The surface covered by this binder lies on bacterial GrpE, where an edge of β-strands meets the loops beside it. GrpE is the nucleotide exchange factor that helps the chaperone DnaK release ADP. The patch was mixed in character. One side held the loop residues F99, P101 and N102, followed by the strand residues H104, E105 and A106 and the loop residues I107, Q108 and Q109. The other side was largely greasy, with L124, V125, L134, L135, M139 and V142, interrupted by R136. E105 sat near the middle and carried a negative charge.

Target sequence: MVTAERDKLKDQLLRTLADFDNYRKRSKRDEQDAKHRGREDVLRELLPVFDNLERAATYAKTGADTKAIAEGVVMVLKLFDDTIGRLGGQRLRPVGQPFDPNVHEAIQQVESAEHAAGIVAIELVPGYQLGERLLRPAMVAVSKGAPAPAPSSDDDSNAN

The binder was a 63-residue miniprotein. Its second helix lay along F99 to Q109, its third helix ran past E105 towards L134 to P137, and its C-terminal loop reached L124 and V125. All the structures and all the verdicts on binding given here were computed, and none was measured.

Starting design: MSLLERFRELLEEGDMRALFQARYELIMAGIEPTEEELAAYKEIRRRHMRENYGMKEDPYAAY

In silico complex, binder last:
């Protein structure tokens, strides 16, 4: 009687361990499949961006004038921006905003008549988010405020 | 503790958010660390950007 109960409990344990192991293996496979599908989705969305970049390069090779090449590059940049948006991403818009250490990295300060002290004056490297996750910070120059009244014309020159 | 002393401590502690904030405060106050301290900061920043954001080349590394 005790031996029969022990054997029943052993069989239940072995079955539970097998079920757990099968669940673990399926869970791992599902994770890898989702990771691969995510990569595929991003690559498929980027293919039109690469196609249009190749078209711009073809313009350069065939002697298109500088204006035509520049227009092609601007269109590729807009298409990339739209593609990022479709994937759930956003380019940060730091210029004119208060400096935010969570999403900006300050490189230096600059004098600016347009932006108050502590406001981002220049975007040096664009930053991006994916949903709530920062992909990379924007690297910026932060305004020190307006310059003192200028005694000479050389005070116009910007410093970085 | 001064802004510069805080920055120096954070260079050694490795708290990245606090270090970046301390650098910003130095920049806005017009206080310059030594060239050696700035180089150390830039190396820590480069490593952080590479490890956390995949930035293998940084066109603003001279800053």

The first variant carried Y63F, at the last residue of the binder's C-terminal loop. Y63 had rested against the target's I107. The predicted affinity was essentially unchanged, and Y63 stayed in the best design so far. F63 still touched I107 and also reached Q108 and L124. The two side chains differ only by a hydroxyl, so that group probably mattered little here.

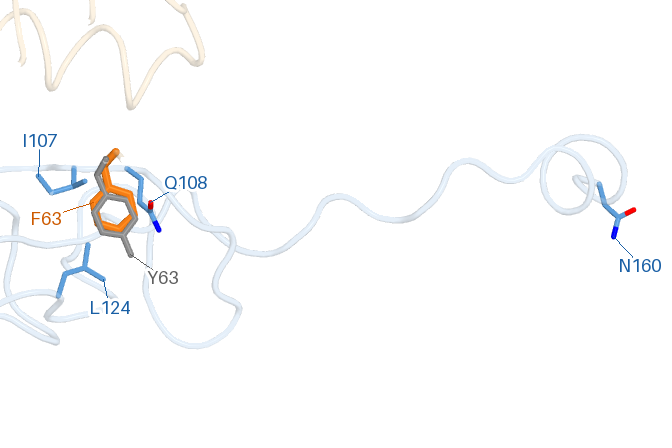
Close-up of Y63F near the target's I107, Q108 and L124, with the old side chain in gray, the new one in orange and the target in blue. Only one of the repeated predictions is pictured each time, with dashes for its possible hydrogen bonds; the text counts only contacts that most of the models share.

The next variant carried R45L, in helix 3, where R45 had lain against the target's E105. Predicted affinity was lower, so R45 was kept. The model gave no trustworthy placement for this variant, so its contacts could not be read. Loss of a positive charge beside an acidic residue was a plausible reason.

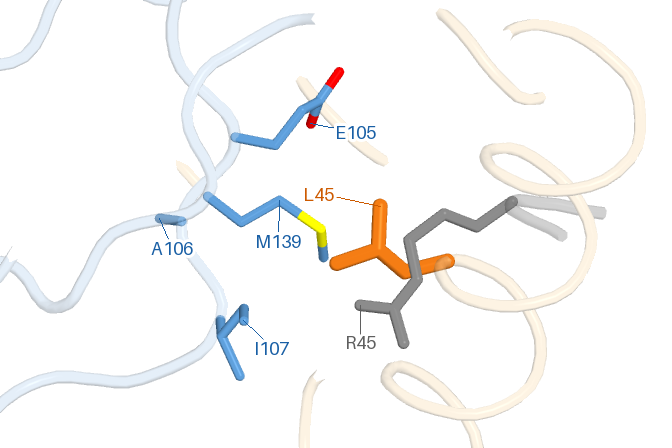
Close-up of R45L near the target's E105, A106, I107 and M139.

E57D shortened an acidic side chain in the C-terminal loop, at a position with no lasting contact to the target. By the model, this variant was about as likely to bind as the best design so far, which went forward unchanged. D57 made no lasting contact either, and the negative charge was preserved, so a neutral result was unsurprising.

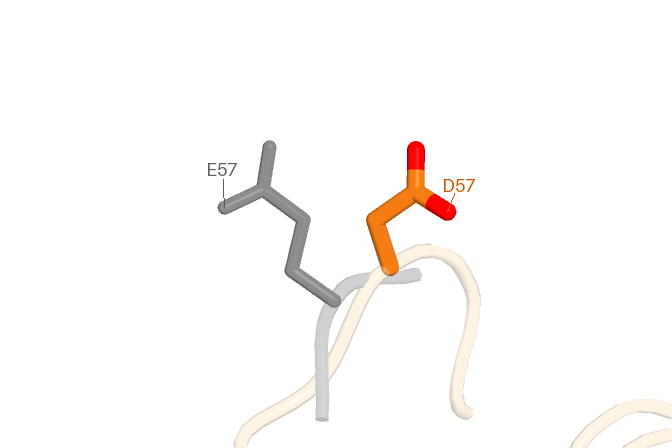
Close-up of E57D, with no target residue close enough to be drawn.

Two mutations came together in R45Y + Y60A. R45 had lain against the target's E105, while Y60, in the C-terminal loop, had covered L124 and V125. The predicted effect was strongly negative, and neither mutation was kept. No reliable pose came with the result. The pair removed a positive charge near E105 and a large aromatic ring near two greasy residues, but the variant could not show which loss weighed more.

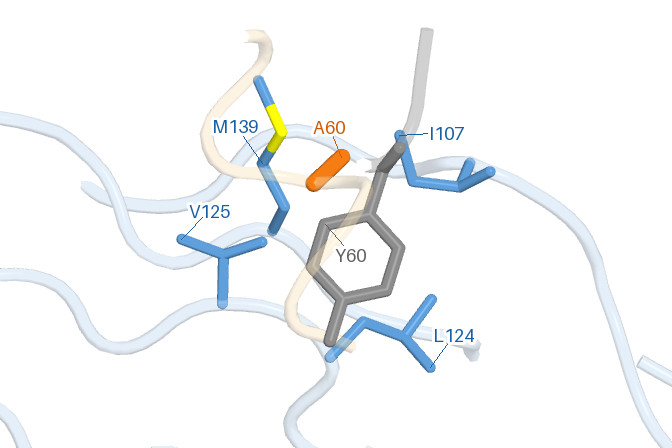
Close-up of Y60A, laid onto the earlier design's pose, near the target's I107, L124, V125 and M139.

M28Y + Y60W also changed two places at once. M28, in helix 2, had touched the target's V142, and Y60 had covered L124 and V125. This variant was less likely to bind, by the model, and both original residues stayed. Its pose was too uncertain to interpret. Both new side chains were bulkier than the old ones, so crowding was possible, though neither mutation could be singled out.

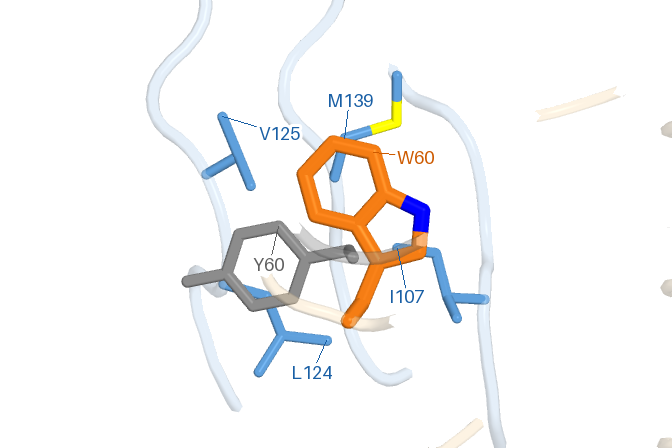
Close-up of Y60W near the target's I107, L124, V125 and M139.

R17F + M28H altered two positions in helix 2. R17 had hydrogen-bonded to the target's N102, and M28 had touched V142. Predicted affinity came out lower, and the best design so far was left as it was. Again the modelled contacts were not dependable. Phenylalanine cannot replace arginine's side-chain hydrogen bond, and histidine is more polar than methionine; either change, or both, may have contributed.

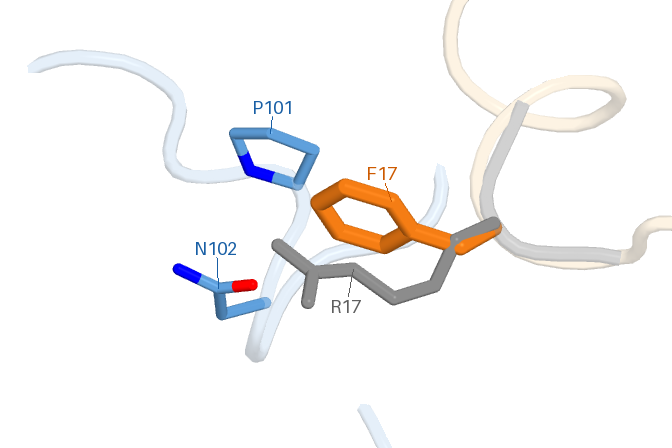
Close-up of R17F, laid onto the earlier design's pose, near the target's P101 and N102.

F20R put a long, positively charged side chain in the middle of helix 2. F20 had made only marginal contact with the target's E105. The predicted effect was positive, and large: this variant became the best design so far, and R20 was carried forward. R20 formed a salt bridge with E105, hydrogen-bonded to the backbone of P101, and lay against P101, E105 and P137. Nearby, R17 and Q21 now touched P101, and R17 touched N102 too, while M49 in helix 3 let go of E105 and M139. The likeliest reason was charge, an arginine meeting an acidic residue where a phenylalanine had offered none.

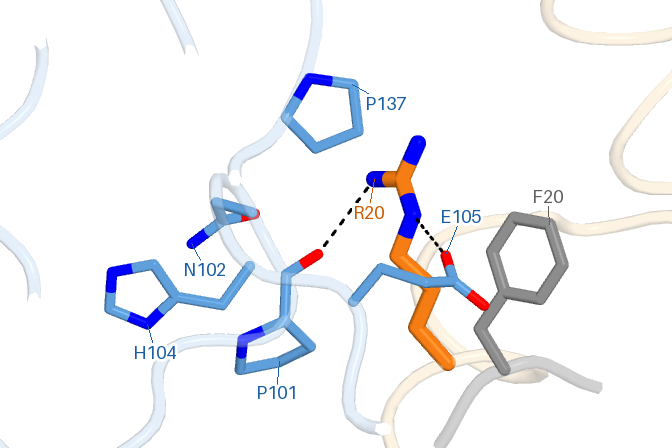
Close-up of F20R near the target's P101, N102, H104, E105 and P137.

I27F, also in helix 2, was built on that R20 design. I27 had covered the target's A106, I107, Q108 and Q109, and its backbone had hydrogen-bonded to Q109. No real change in predicted affinity followed, so I27 remained. F27 kept every one of those contacts. Its neighbors shifted a little: Y24 exchanged A106 for G118, and M28 exchanged V142 for A117 and G118. One large nonpolar side chain seemed able to stand in for another.

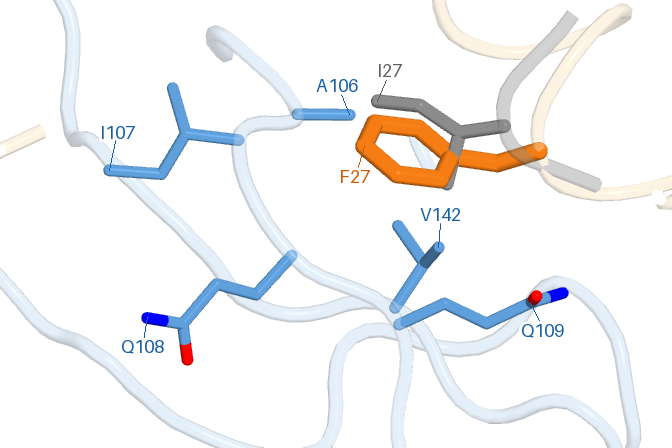
Close-up of I27F near the target's A106, I107, Q108, Q109 and V142.

R45L was then tried again, now alongside R20. In this design R45 both lay against the target's E105 and formed a salt bridge with it. The variant was much less likely to bind, by the model, and R45 was retained. This time the pose was readable. L45 still touched E105, but the salt bridge was gone, and Y60 had lost its contact with V125 and its hydrogen bond to the backbone of P137. M28 gained A117 and P59 gained M139. Missing charge at E105 was the simplest explanation, and the disturbed Y60 may have added to it.

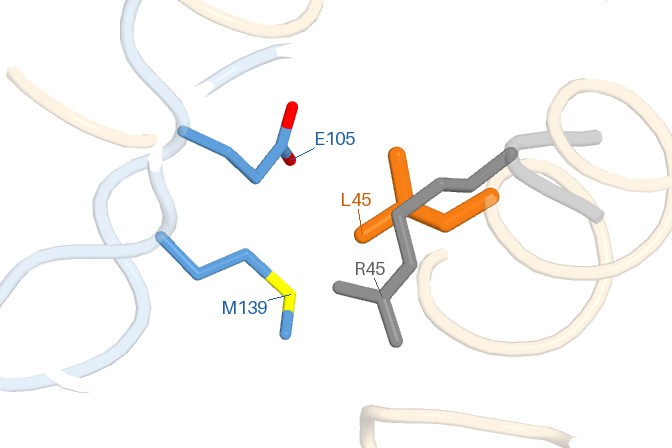
Close-up of R45L, in the design carrying R20, near the target's E105 and M139.

G30Q replaced a glycine in the loop after helix 2, where G30 had come only marginally close to the target's Q109. Predicted affinity held level, and G30 stayed in place. Q30 did form a hydrogen bond to Q109. That added contact brought no predicted benefit, perhaps because a polar group at an exposed edge gives up water to make such a bond.

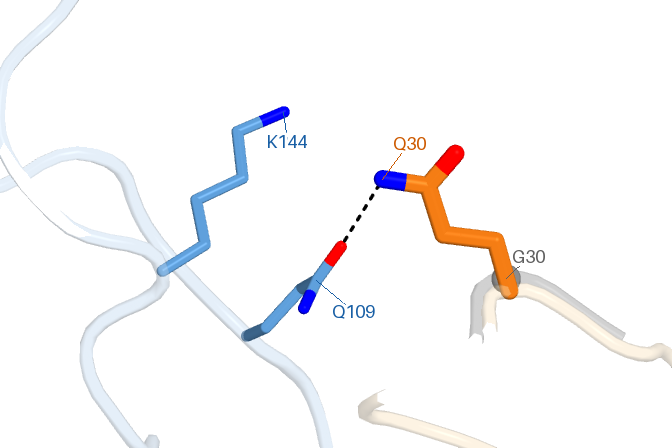
Close-up of G30Q near the target's Q109 and K144.

R20E reversed the charge at position 20, where R20 had paired with the target's E105, bonded to the backbone of P101 and touched P137. Predicted affinity was far lower, and R20 was kept. No dependable pose was produced. A glutamate facing E105 would set two negative charges against each other, and repulsion was the probable cause.

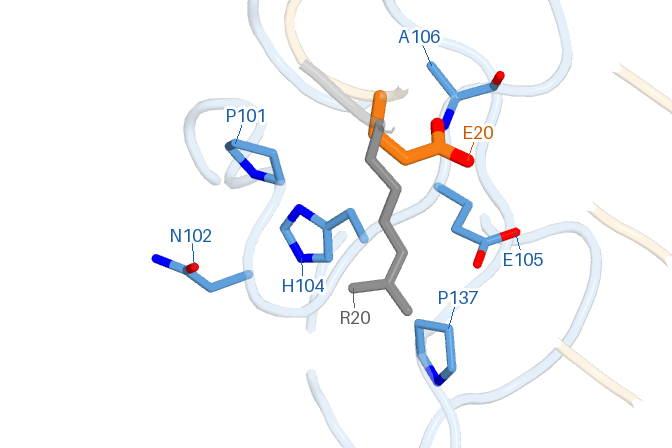
Close-up of R20E near the target's P101, N102, H104, E105, A106 and P137.

Y24N + I27K changed two neighboring contact residues of helix 2. Y24 had covered the target's F99, A106 and V142; I27 had covered A106 to Q109, with its backbone bonded to Q109. The predicted effect was strongly negative, and both residues were restored. The contacts could not be read with confidence. The pair put polar or charged groups where nonpolar surface had been, which probably suited this part of the target poorly, but the share owed to each mutation stayed unknown.

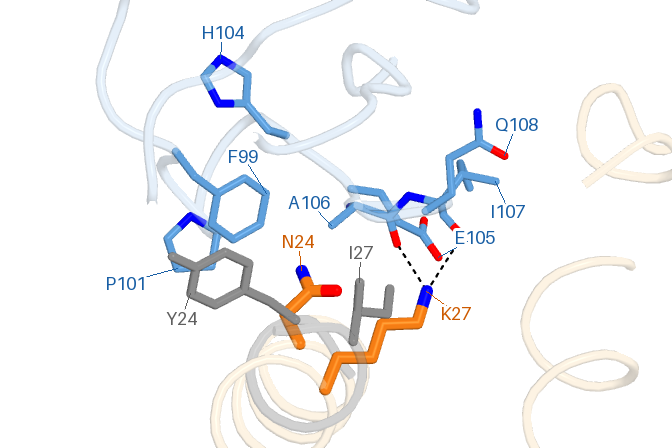
Close-up of Y24N and I27K near the target's F99, P101, H104, E105, A106, I107 and Q108.

R20N tested a shorter, uncharged polar side chain in place of the arginine that paired with E105. By the model it was much less likely to bind, and R20 again stayed. N20 hydrogen-bonded to the backbones of P101 and H104 and still touched P101 and E105. It had lost the salt bridge and the contact with P137, and R17 no longer touched P101. Hydrogen bonds alone evidently did not make up for the missing positive charge, if charge was indeed the reason.

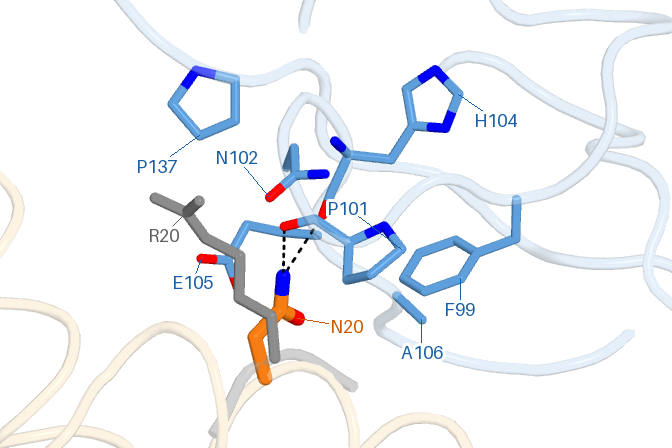
Close-up of R20N near the target's F99, P101, N102, H104, E105, A106 and P137.

R45K exchanged one positively charged residue for another in helix 3. R45 had lain against the target's E105 and formed a salt bridge with it. The model saw next to no difference, and the best design so far kept its arginine. K45 made the same contact and the same salt bridge, which fits the idea that position 45 mainly needed a positive charge.

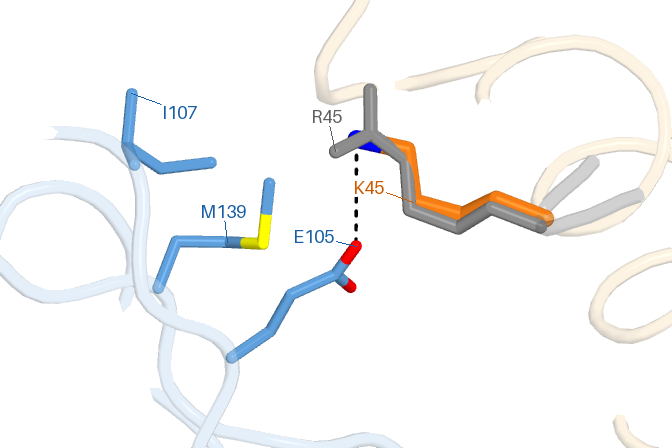
Close-up of R45K near the target's E105, I107 and M139.

R20V placed a small nonpolar side chain where R20 had bridged to the target's E105 and bonded to the backbone of P101. Predicted affinity was lower, and R20 was carried on. V20 touched only P101. R17 lost both P101 and N102, while R45 picked up M139. Valine can neither pair with E105 nor form a side-chain hydrogen bond, and that probably counted against it.

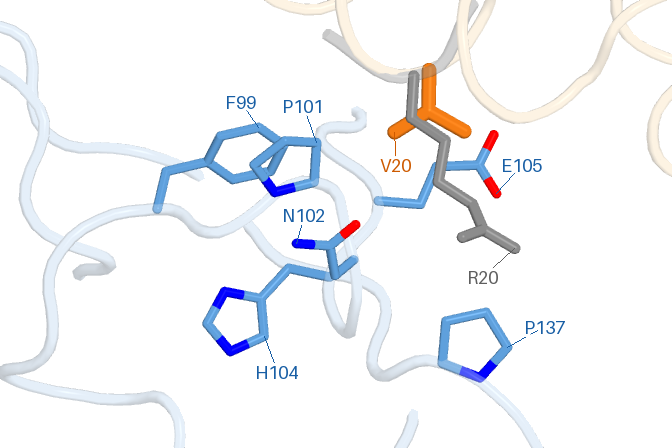
Close-up of R20V near the target's F99, P101, N102, H104, E105 and P137.

M16A trimmed a side chain near the start of helix 2, where M16 had only just reached the target's E105. The variant was less likely to bind, by the model, so M16 stayed. A16 made no lasting contact, although R20 gained a hydrogen bond to the backbone of N102. Less nonpolar bulk at the rim may have been the cause, but the contacts explained the drop only weakly.

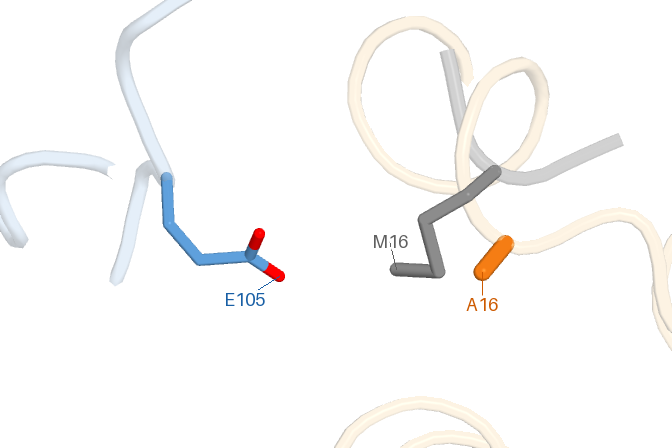
Close-up of M16A near the target's E105.

Y24H changed a central helix 2 residue that had covered the target's F99, A106 and V142. Predicted affinity was far lower, and Y24 was kept. H24 still touched F99 and V142 but no longer A106. Histidine is smaller and more polar than tyrosine, so it probably filled this nonpolar spot less well.

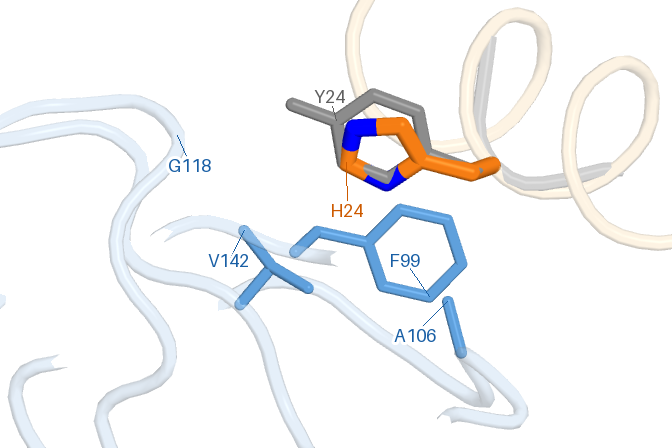
Close-up of Y24H near the target's F99, A106, G118 and V142.

H48D + Y53F made two changes in helix 3. H48 had made no lasting contact with the target, while Y53 had covered L134, L135, R136 and P137. The predicted effect was positive, and both mutations went into the new best design so far. D48 still touched nothing for long, and F53 held the same four residues as before. Elsewhere, Y60 gained E105, while R20 lost its contact with P101 and its salt bridge with E105. Dropping a hydroxyl over a partly greasy surface may have helped, but the contacts did not settle the matter, and the two mutations were never separated.

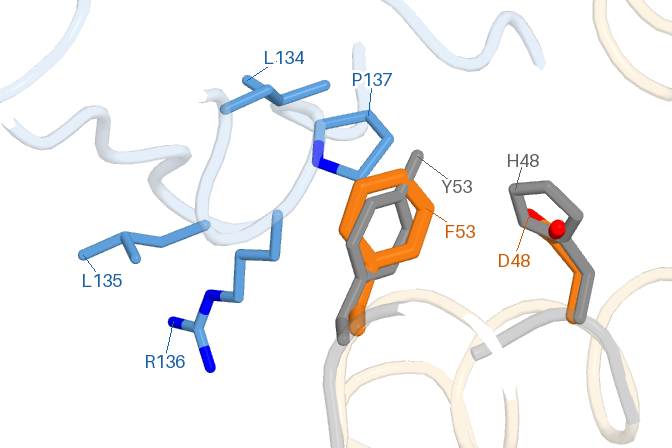
Close-up of Y53F and H48D near the target's L134, L135, R136 and P137.

E57I + A62Q changed two residues of the C-terminal loop, neither of which had made lasting contact with the target. Predicted affinity was lower, and both original residues stayed. I57 and Q62 also made no lasting contact; the one visible difference was that Y60 let go of E105. That was thin evidence, and the cause remained open.

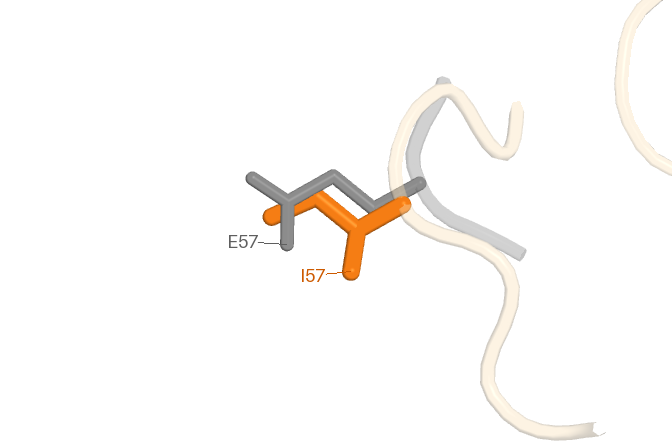
Close-up of E57I, with no target residue close enough to be drawn.

The overall best design therefore carried F20R, H48D and Y53F, and its predicted affinity was much higher than that of the starting design.

Final design: MSLLERFRELLEEGDMRALRQARYELIMAGIEPTEEELAAYKEIRRRDMRENFGMKEDPYAAY

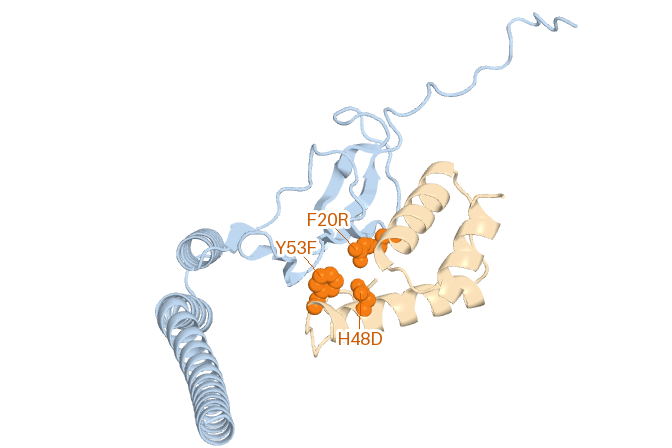
The whole final complex, with the target in pale blue, the binder in pale orange and the side chains that differ from the start, at positions 20, 48 and 53, as orange spheres.

Taken together, the predictions favored a binder that met the target's E105 with positive charge. At position 20, arginine did better than phenylalanine, valine, asparagine or glutamate, although its salt bridge was absent from the final pose, where it still touched E105 and bonded to the backbone of P101. At position 45, arginine and lysine were interchangeable, while leucine lowered predicted affinity in both designs that carried it.

Around that charged center, the predictions favored nonpolar and aromatic cover. Position 24 wanted tyrosine's large ring against F99, A106 and V142, and histidine was a poor substitute. Position 27 accepted isoleucine or phenylalanine over A106 to Q109. Position 53 kept an aromatic ring on L134 to P137 throughout, and phenylalanine there belonged to the best design, though its effect was never separated from that of H48D. Position 63 took tyrosine or phenylalanine equally well. Y60, R17 and M28 also made contacts in the final pose, but they were changed only in pairs, so their individual worth is unproven.

What the predictions advised against was a negative charge at position 20, loss of positive charge at position 45, and a smaller, more polar side chain at position 24. They also gave no reward for the extra hydrogen bond at position 30, a reminder that one more contact is not always an improvement.